The starting design is a three-helix minibinder of 67 residues, set against a largely helical face of a RelE/ParE family toxin from a type II toxin-antitoxin system of an unclassified Endozoicomonas.

Target sequence: MQVIWEIRAEQDLVEYQDYIHQFNPEASIQVVDRIFARLDTLVDQPLTGKPGRIHGTREFAIPDLPWTLIYRMQEVNLIVVVLHHRRKKPFTE

Starting design: METERRRLRRELRRALEELLRAKEAYKEARRRGEDAGREAFEAAKDRVRRLASEYGEPASLFLAFLE

Computed backbone of the complex, before any changes:
Amino acid sequence: MQVIWEIRAEQDLVEYQDYIHQFNPEASIQVVDRIFARLDTLVDQPLTGKPGRIHGTREFAIPDLPWTLIYRMQEVNLIVVVLHHRRKKPFTE
Amino acid sequence: METERRRLRRELRRALEELLRAKEAYKEARRRGEDAGREAFEAAKDRVRRLASEYGEPASLFLAFLE
């Protein structure tokens, strides 16, 4: 099973990487590594995500990161549609 | 396949760390009006592109922060 990134999801990842890179370039590398590690796990068990708010998609909250992968399955592909950042209020996060 | 992808992620992470170091070295040379480190920087980018292809992902997802 391959991972395919739709344009919106690529843009999401690029925006988040660029933001983190401004403060900590090494951290941006580690975040990307964690995202792909979770994608590899998700590829092995694609039903781990819950049914998504967008019809036909599933949602997988990435552990220890403020992001949720929104994806769908098509044949032998896992298609990342959106990488969503959860807003956090200071007292809750 | 699962073990091979984990190995490729590790290699890709290391390649990205080396690319960051090569980028900084080249930027430092450029501040002095020099072009030293340009080939090393380009080679590090090419290594990331090759590893991303082997991993099955677009290189742009790994290289975008260099802009």
């Amino acid at each position: 099973m391959q991972v395919i990134w739709e344009i919106r999801a690529e843009q999401d990842l690029v925006e988040y990487q660029d933001y983190i890179h401004q403060f900590n370039p090494e951290a941006s590398i580690q975040v990307v590594d964690r995202i792909f590690a979770r994608l590899d796990t998700l590829v092995d068990q694609p039903l781990t995500g819950k049914p998504g708010r967008i019809h036909g998609t599933r949602e997988f909250a990435i552990p220890d990161l403020p992001w949720t992968l929104i994806y769908r399955m098509q044949e032998v592909n896992l298609i990342v549609v959106v990488l969503h950042h959860r807003r956090k209020k200071p007292f809750t996060e | 396949m699962e073990t091979e992808r984990r190995r490729l992620r590790r290699e890709l992470r290391r390649a990205l760390e080396e690319l960051l170091r090569a980028k900084e070295a080249y930027k430092e040379a450029r501040r002095r009006g020099e072009d030293a480190g340009r080939e090393a920087f380009e080679a590090a980018k090419d290594r990331v592109r090759r590893l991303a292809s082997e991993y099955g992902e677009p290189a742009s997802l790994f290289l975008a922060f260099l802009e």

Every structure and outcome here is predicted by computation; none is measured. The binder's first helix pairs R5 and R9 with target D40, and R13 with target D33, while its L16, E17 and L20 gather around target I29. Binder Y55, in the second helix, and E57, in the following loop, lie against target F36. The third helix lays L61, F62, A64 and F65 across a surface that includes target L13, V14, H21 and F36.

Q: How does the binder fare with E to Q at position 2 and Y to Q at position 55? Its loop residue E2 sits near the like charge of target D44, and Y55 rests on target F36 and hydrogen-bonds to target D40.

A: The variant ranks far lower than the starting design and has no reliable placement on the target. Removing a repulsion should help, so the loss of the aromatic ring at 55 is the likelier cause.

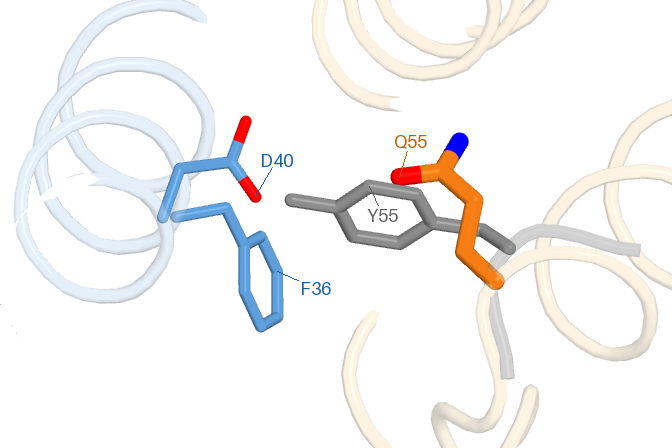
Y to Q at position 55 beside target F36 and D40, with the old side chain gray, the new one orange and target residues blue. Dashes in these pictures mark polar contacts in a single prediction; the description keeps to bonds found in a majority of the models.

Q: What about L to F at position 16 and P to M at position 58? Binder L16 leans on target I29, while P58, in the loop, grazes target E10.

A: This pair comes out far behind in the prediction, with the docking uncertain. Phenylalanine may crowd target I29, or the loop may lose useful stiffness without proline.

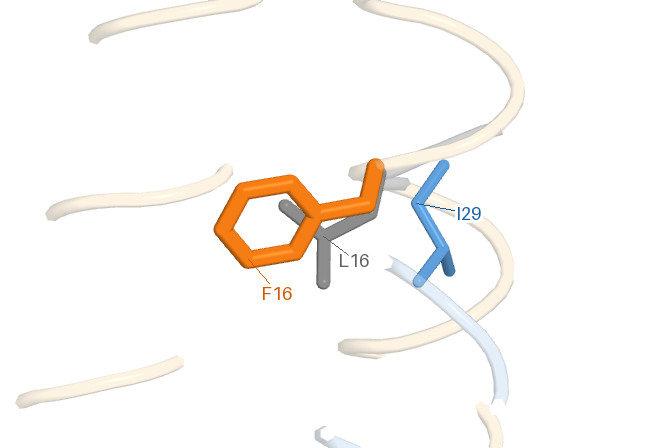
L to F at position 16 near target I29, with the variant overlaid on the earlier design's pose.

Q: In the third helix, F62 covers target V32 and F36, and F65 meets target Q17 and H21. What follows from F to E at position 62 and F to Y at position 65?

A: The variant ranks far worse, and no dependable complex emerges. A plausible cause is the glutamate, whose charge would be costly to bury against nonpolar side chains.

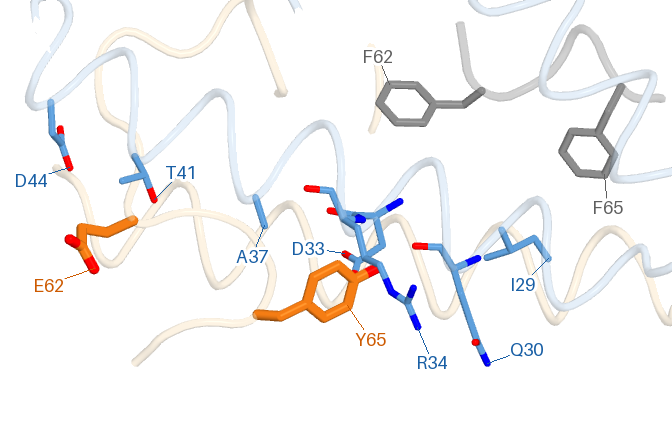
F to Y at position 65 and F to E at position 62, overlaid on the earlier pose, with target residues including I29, D33 and A37.

Q: Binder R13 forms a salt bridge with target D33, and E57 lies on target F36. How do R to K at position 13 and E to V at position 57 perform?

A: They rank far higher, and this variant becomes the best design so far. K13 keeps the salt bridge and adds a hydrogen bond to target Q30. V57 touches target W5 as well as F36, and binder P58 settles against target E10. Valine probably suits this aromatic patch better than a carboxylate does, though either substitution could supply the gain.

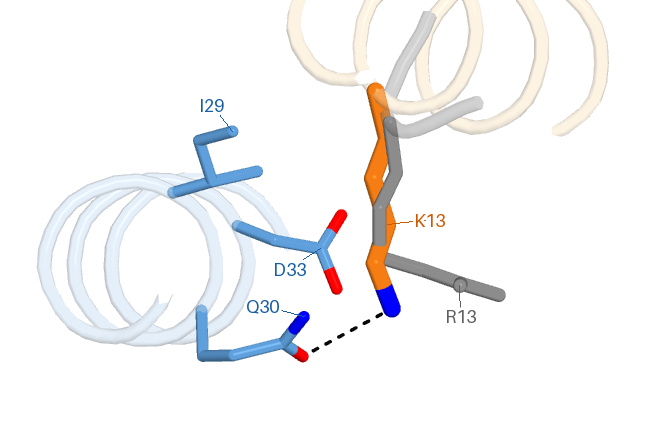
R to K at position 13, with target I29, Q30 and D33.

Q: What is the effect of R to E at position 9 and L to I at position 20? R9 now bridges to target D33 and D40 while lying across target F36 and A37, and L20 contacts target P25 and E26.

A: The pair is predicted to be strongly deleterious, leaving the binder without a clear position. Glutamate would face the target's aspartates, so repulsion seems a better explanation than the modest change of shape at 20.

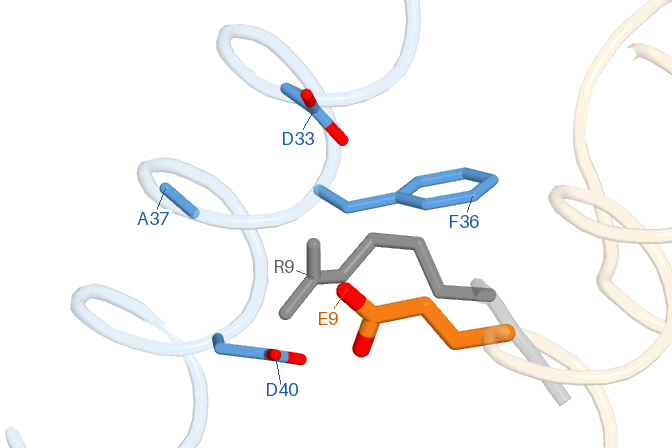
R to E at position 9, with target D33, F36, A37 and D40.

Q: Suppose R to E at position 9 comes instead with F to N at position 65. R9 pairs with target D33 and D40, and F65 touches target Q17, H21 and I29. Where does this variant land?

A: It too ranks far lower, with no trustworthy docking. The shared charge reversal adds to the suspicion on position 9, although asparagine also gives up a broad nonpolar surface at 65.

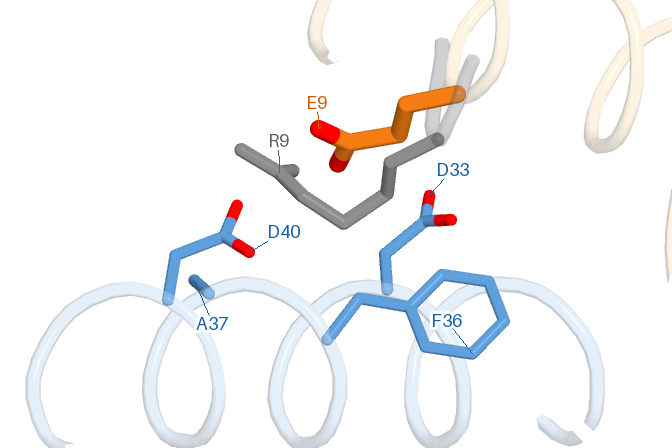
Target D33, F36, A37 and D40 around R to E at position 9.

Q: What happens with L to Q at position 63 and F to Y at position 65? L63 has no consistent partner, while F65 sits against target Q17, H21 and I29.

A: The variant ranks better, and both substitutions are carried forward. Y65 keeps the ring contacts and hydrogen-bonds to target Q17 and S28 and to the backbone of target P25 and I29. Binder E17 gains a hydrogen bond to target Q30, and binder L61 trades target E10 for V14. Q63 still lacks a steady partner, so the tyrosine's polar contacts may explain the gain. The result also points to E62 as the earlier problem when it accompanied Y65.

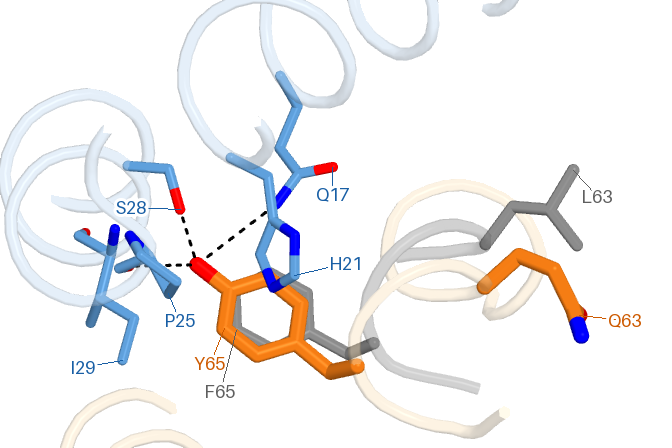
F to Y at position 65 and L to Q at position 63, with target Q17, H21, P25, S28 and I29.

Q: Binder R5 makes a salt bridge with target D40, and L20 rests on target P25 and E26. How do R to Y at position 5 and L to F at position 20 compare?

A: They come out far behind in the prediction. Both rings touch the same partners as before, but Y5 cannot form the salt bridge. That loss probably matters, and extra bulk at 20 may add to it.

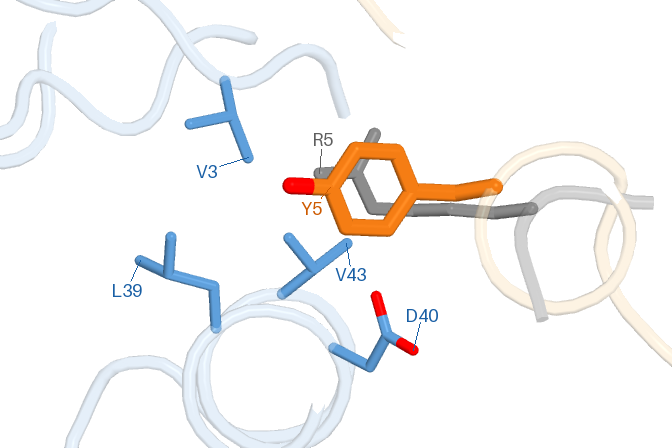
R to Y at position 5, with target V3, L39, D40 and V43.

Q: What do R to D at position 9 and L to Y at position 61 bring? R9 spans target D33 and D40, and L61 nestles among target L13, V14, Q17 and F36.

A: The variant ranks far worse and cannot be placed with confidence. An acid at 9 would again face acids, and tyrosine may be too large for the space at 61.

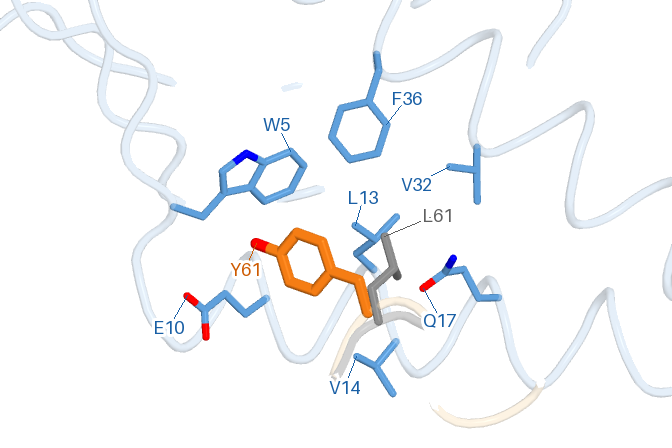
L to Y at position 61, among target residues including L13, V14, Q17 and F36.

Q: Binder L12, in the first helix, only brushes target F36, while V57 rests against it. What comes of L to F at position 12 and V to M at position 57?

A: The pair is predicted to be roughly neutral and is not kept. M57 still meets target F36, and F12 has no lasting contact. Binder Y55 loses its hydrogen bond to the target F36 backbone, binder F62 leaves that residue, and binder Y65 loses its hydrogen bond to target Q17. The contacts do not explain why these losses cost so little.

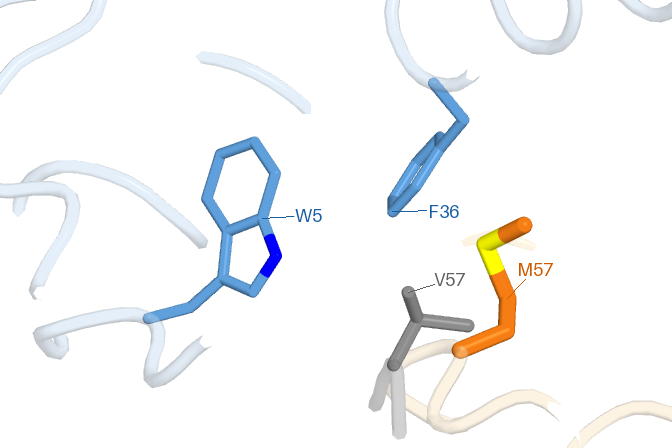
V to M at position 57, with target W5 and F36.

Q: How does the design respond to E to S at position 17 and L to F at position 20? E17 touches target I29 and hydrogen-bonds to target Q30, and L20 covers target P25 and E26.

A: It ranks lower. The short S17 hardly reaches target I29 and loses the hydrogen bond, F20 keeps leucine's partners, and binder Y65 no longer hydrogen-bonds to target Q17. Lost reach at 17 is a reasonable explanation, but both variants containing F20 fall behind, so it may share the blame.

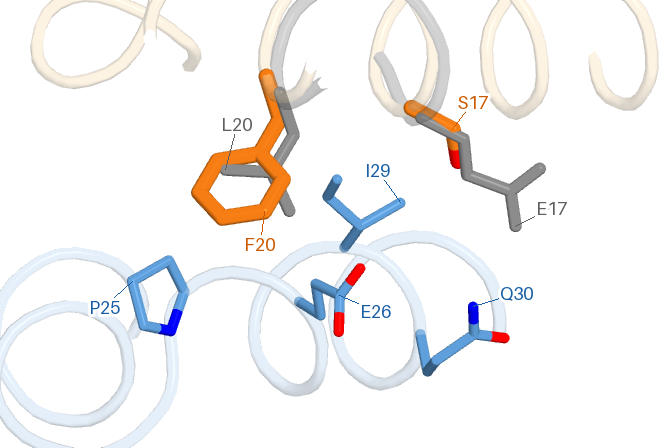
L to F at position 20 and E to S at position 17, with target P25, E26, I29 and Q30.

Q: Binder Y55 lies on target F36 and D40, hydrogen-bonding to the former's backbone and to the latter, and F62 covers target V32 and F36. What about Y to F at position 55 and F to V at position 62?

A: This variant ranks worse. F55 retains only the contact with target F36, V62 makes no steady contact, and binder Y65 loses its bond to the target P25 backbone. Both the missing hydroxyl and the smaller side chain could loosen the fit around target F36.

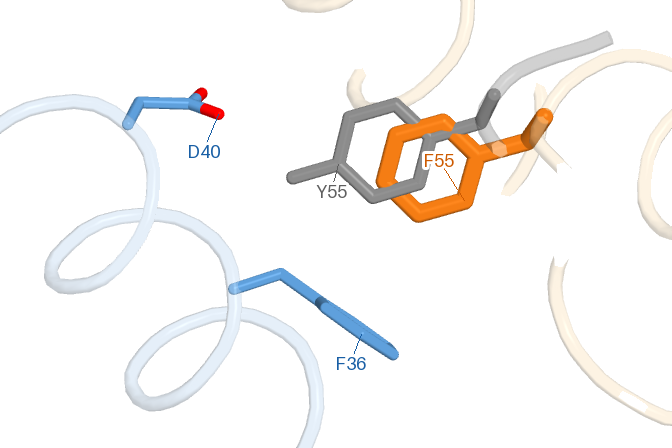
Y to F at position 55, with target F36 and D40.

Q: Where do K to E at position 13 and Y to F at position 65 lead? K13 engages target Q30 and D33, and Y65 hydrogen-bonds to target Q17, S28 and nearby backbone.

A: They are predicted to be strongly deleterious. E13 puts a negative charge beside target D33, and F65 keeps the ring contacts without the hydrogen bonds. Binder E17 loses its bond to target Q30, while binder L61 shifts from target V14 to E10 and gains a backbone hydrogen bond to target Q17. Earlier designs tolerate F65, so the charge reversal is probably the larger cost.

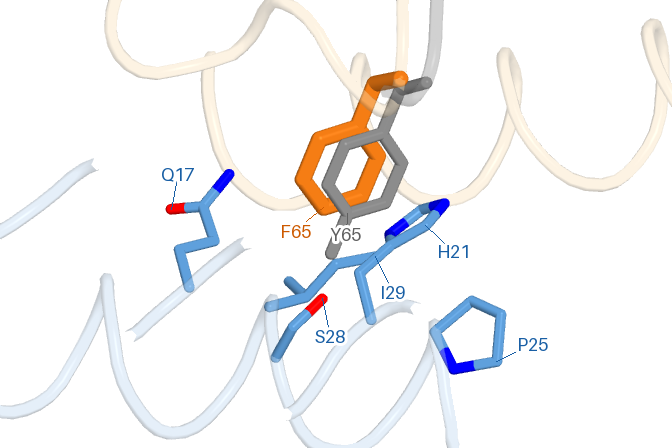
Y to F at position 65, with target Q17, H21, P25, S28 and I29.

Q: What follows from L to I at position 61 and Y to M at position 65? L61 contacts target L13, V14, Q17 and F36, and Y65 adds its hydrogen bonds to ring contacts with target Q17, H21 and I29.

A: The variant comes out ahead in the prediction and becomes the best design so far. I61 touches only target L13, and M65 lies on target H21 and I29 without hydrogen bonds. Binder E17 loses its bond to target Q30, but binder Q63 now meets target V14 and hydrogen-bonds to target D18. The substituted residues' own contacts do not explain the gain; perhaps the third helix settles differently and brings Q63 into play.

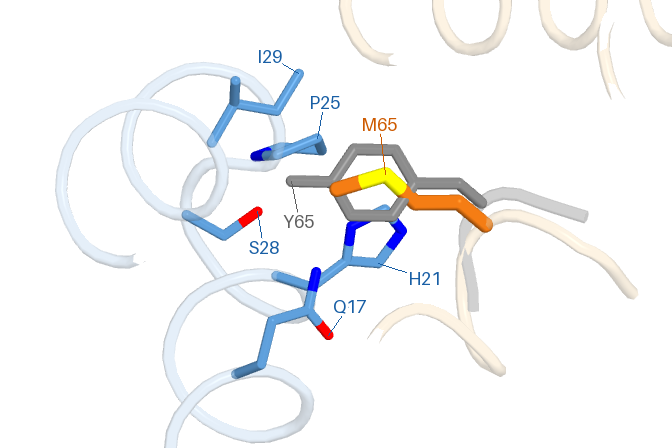
Y to M at position 65, with target Q17, H21, P25, S28 and I29.

Q: Binder P58 now rests on target W5 and E10, and I61 on target L13. How do P to A at position 58 and I to T at position 61 fare?

A: They rank about the same and are not carried forward. A58 only skims target E10, binder S60 loses its hydrogen bond to that residue, and T61 stays on target L13. Threonine's branched shape may stand in for isoleucine, and the contacts near target E10 appear dispensable.

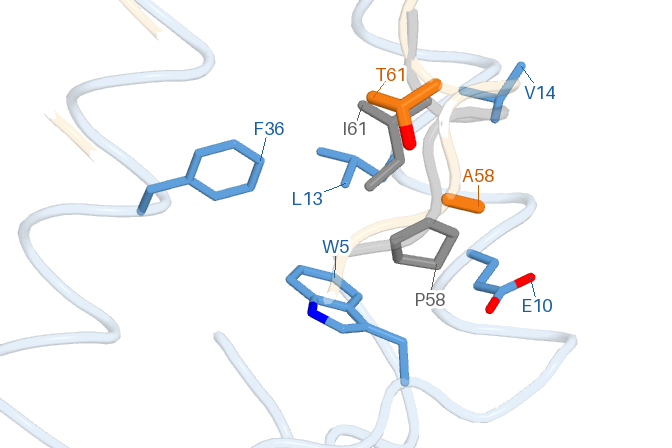
I to T at position 61 and P to A at position 58, with target W5, E10, L13, V14 and F36.

Q: What is the effect of R to V at position 9 and F to R at position 62? R9 pairs with target D33 and D40, and F62 sits on target V32 and F36.

A: The variant ranks far lower, with no convincing arrangement of the two chains. Valine cannot make salt bridges, and arginine brings charge to a nonpolar patch, so either could be responsible.

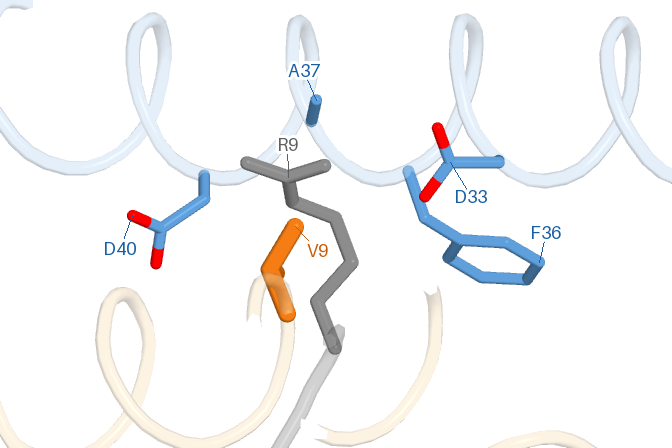
R to V at position 9, with target D33, F36, A37 and D40.

The best design overall carries R to K at position 13, E to V at position 57, L to I at position 61, L to Q at position 63 and F to M at position 65. It ranks far higher than the start, and its interface is predicted with confidence.

Final design: METERRRLRRELKRALEELLRAKEAYKEARRRGEDAGREAFEAAKDRVRRLASEYGVPASIFQAMLE

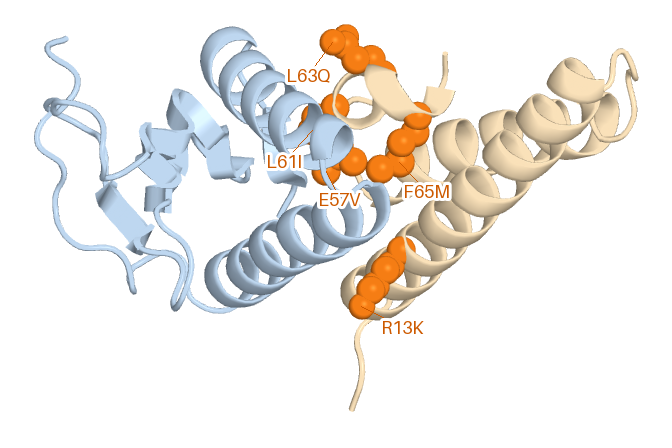
The whole final complex, with the target pale blue, the binder pale orange and side chains that differ from the start as orange spheres.

Because substitutions come in pairs, lessons about single positions remain inferences. The predictions favor positive side chains along the binder's first helix, with R5, R6, R9 and K13 facing target D33, D40 and D44. They also favor nonpolar cover for target F36 from binder Y55, V57 and F62, with the tyrosine hydroxyl reaching target D40. Leucines at binder positions 16 and 20 suit the patch formed by target P25, E26 and I29. Position 65 does well with tyrosine or methionine against target H21 and I29, the latter alongside binder I61 and a Q63 that reaches target D18.

The predictions disfavor acids at binder positions 9 and 13, loss of the positive charge at 5, and charged or small residues at 62. Variants that replace the tyrosine at 55, shorten the side chain at 17, or put aromatic rings at 16, 20 or 61 also fall behind.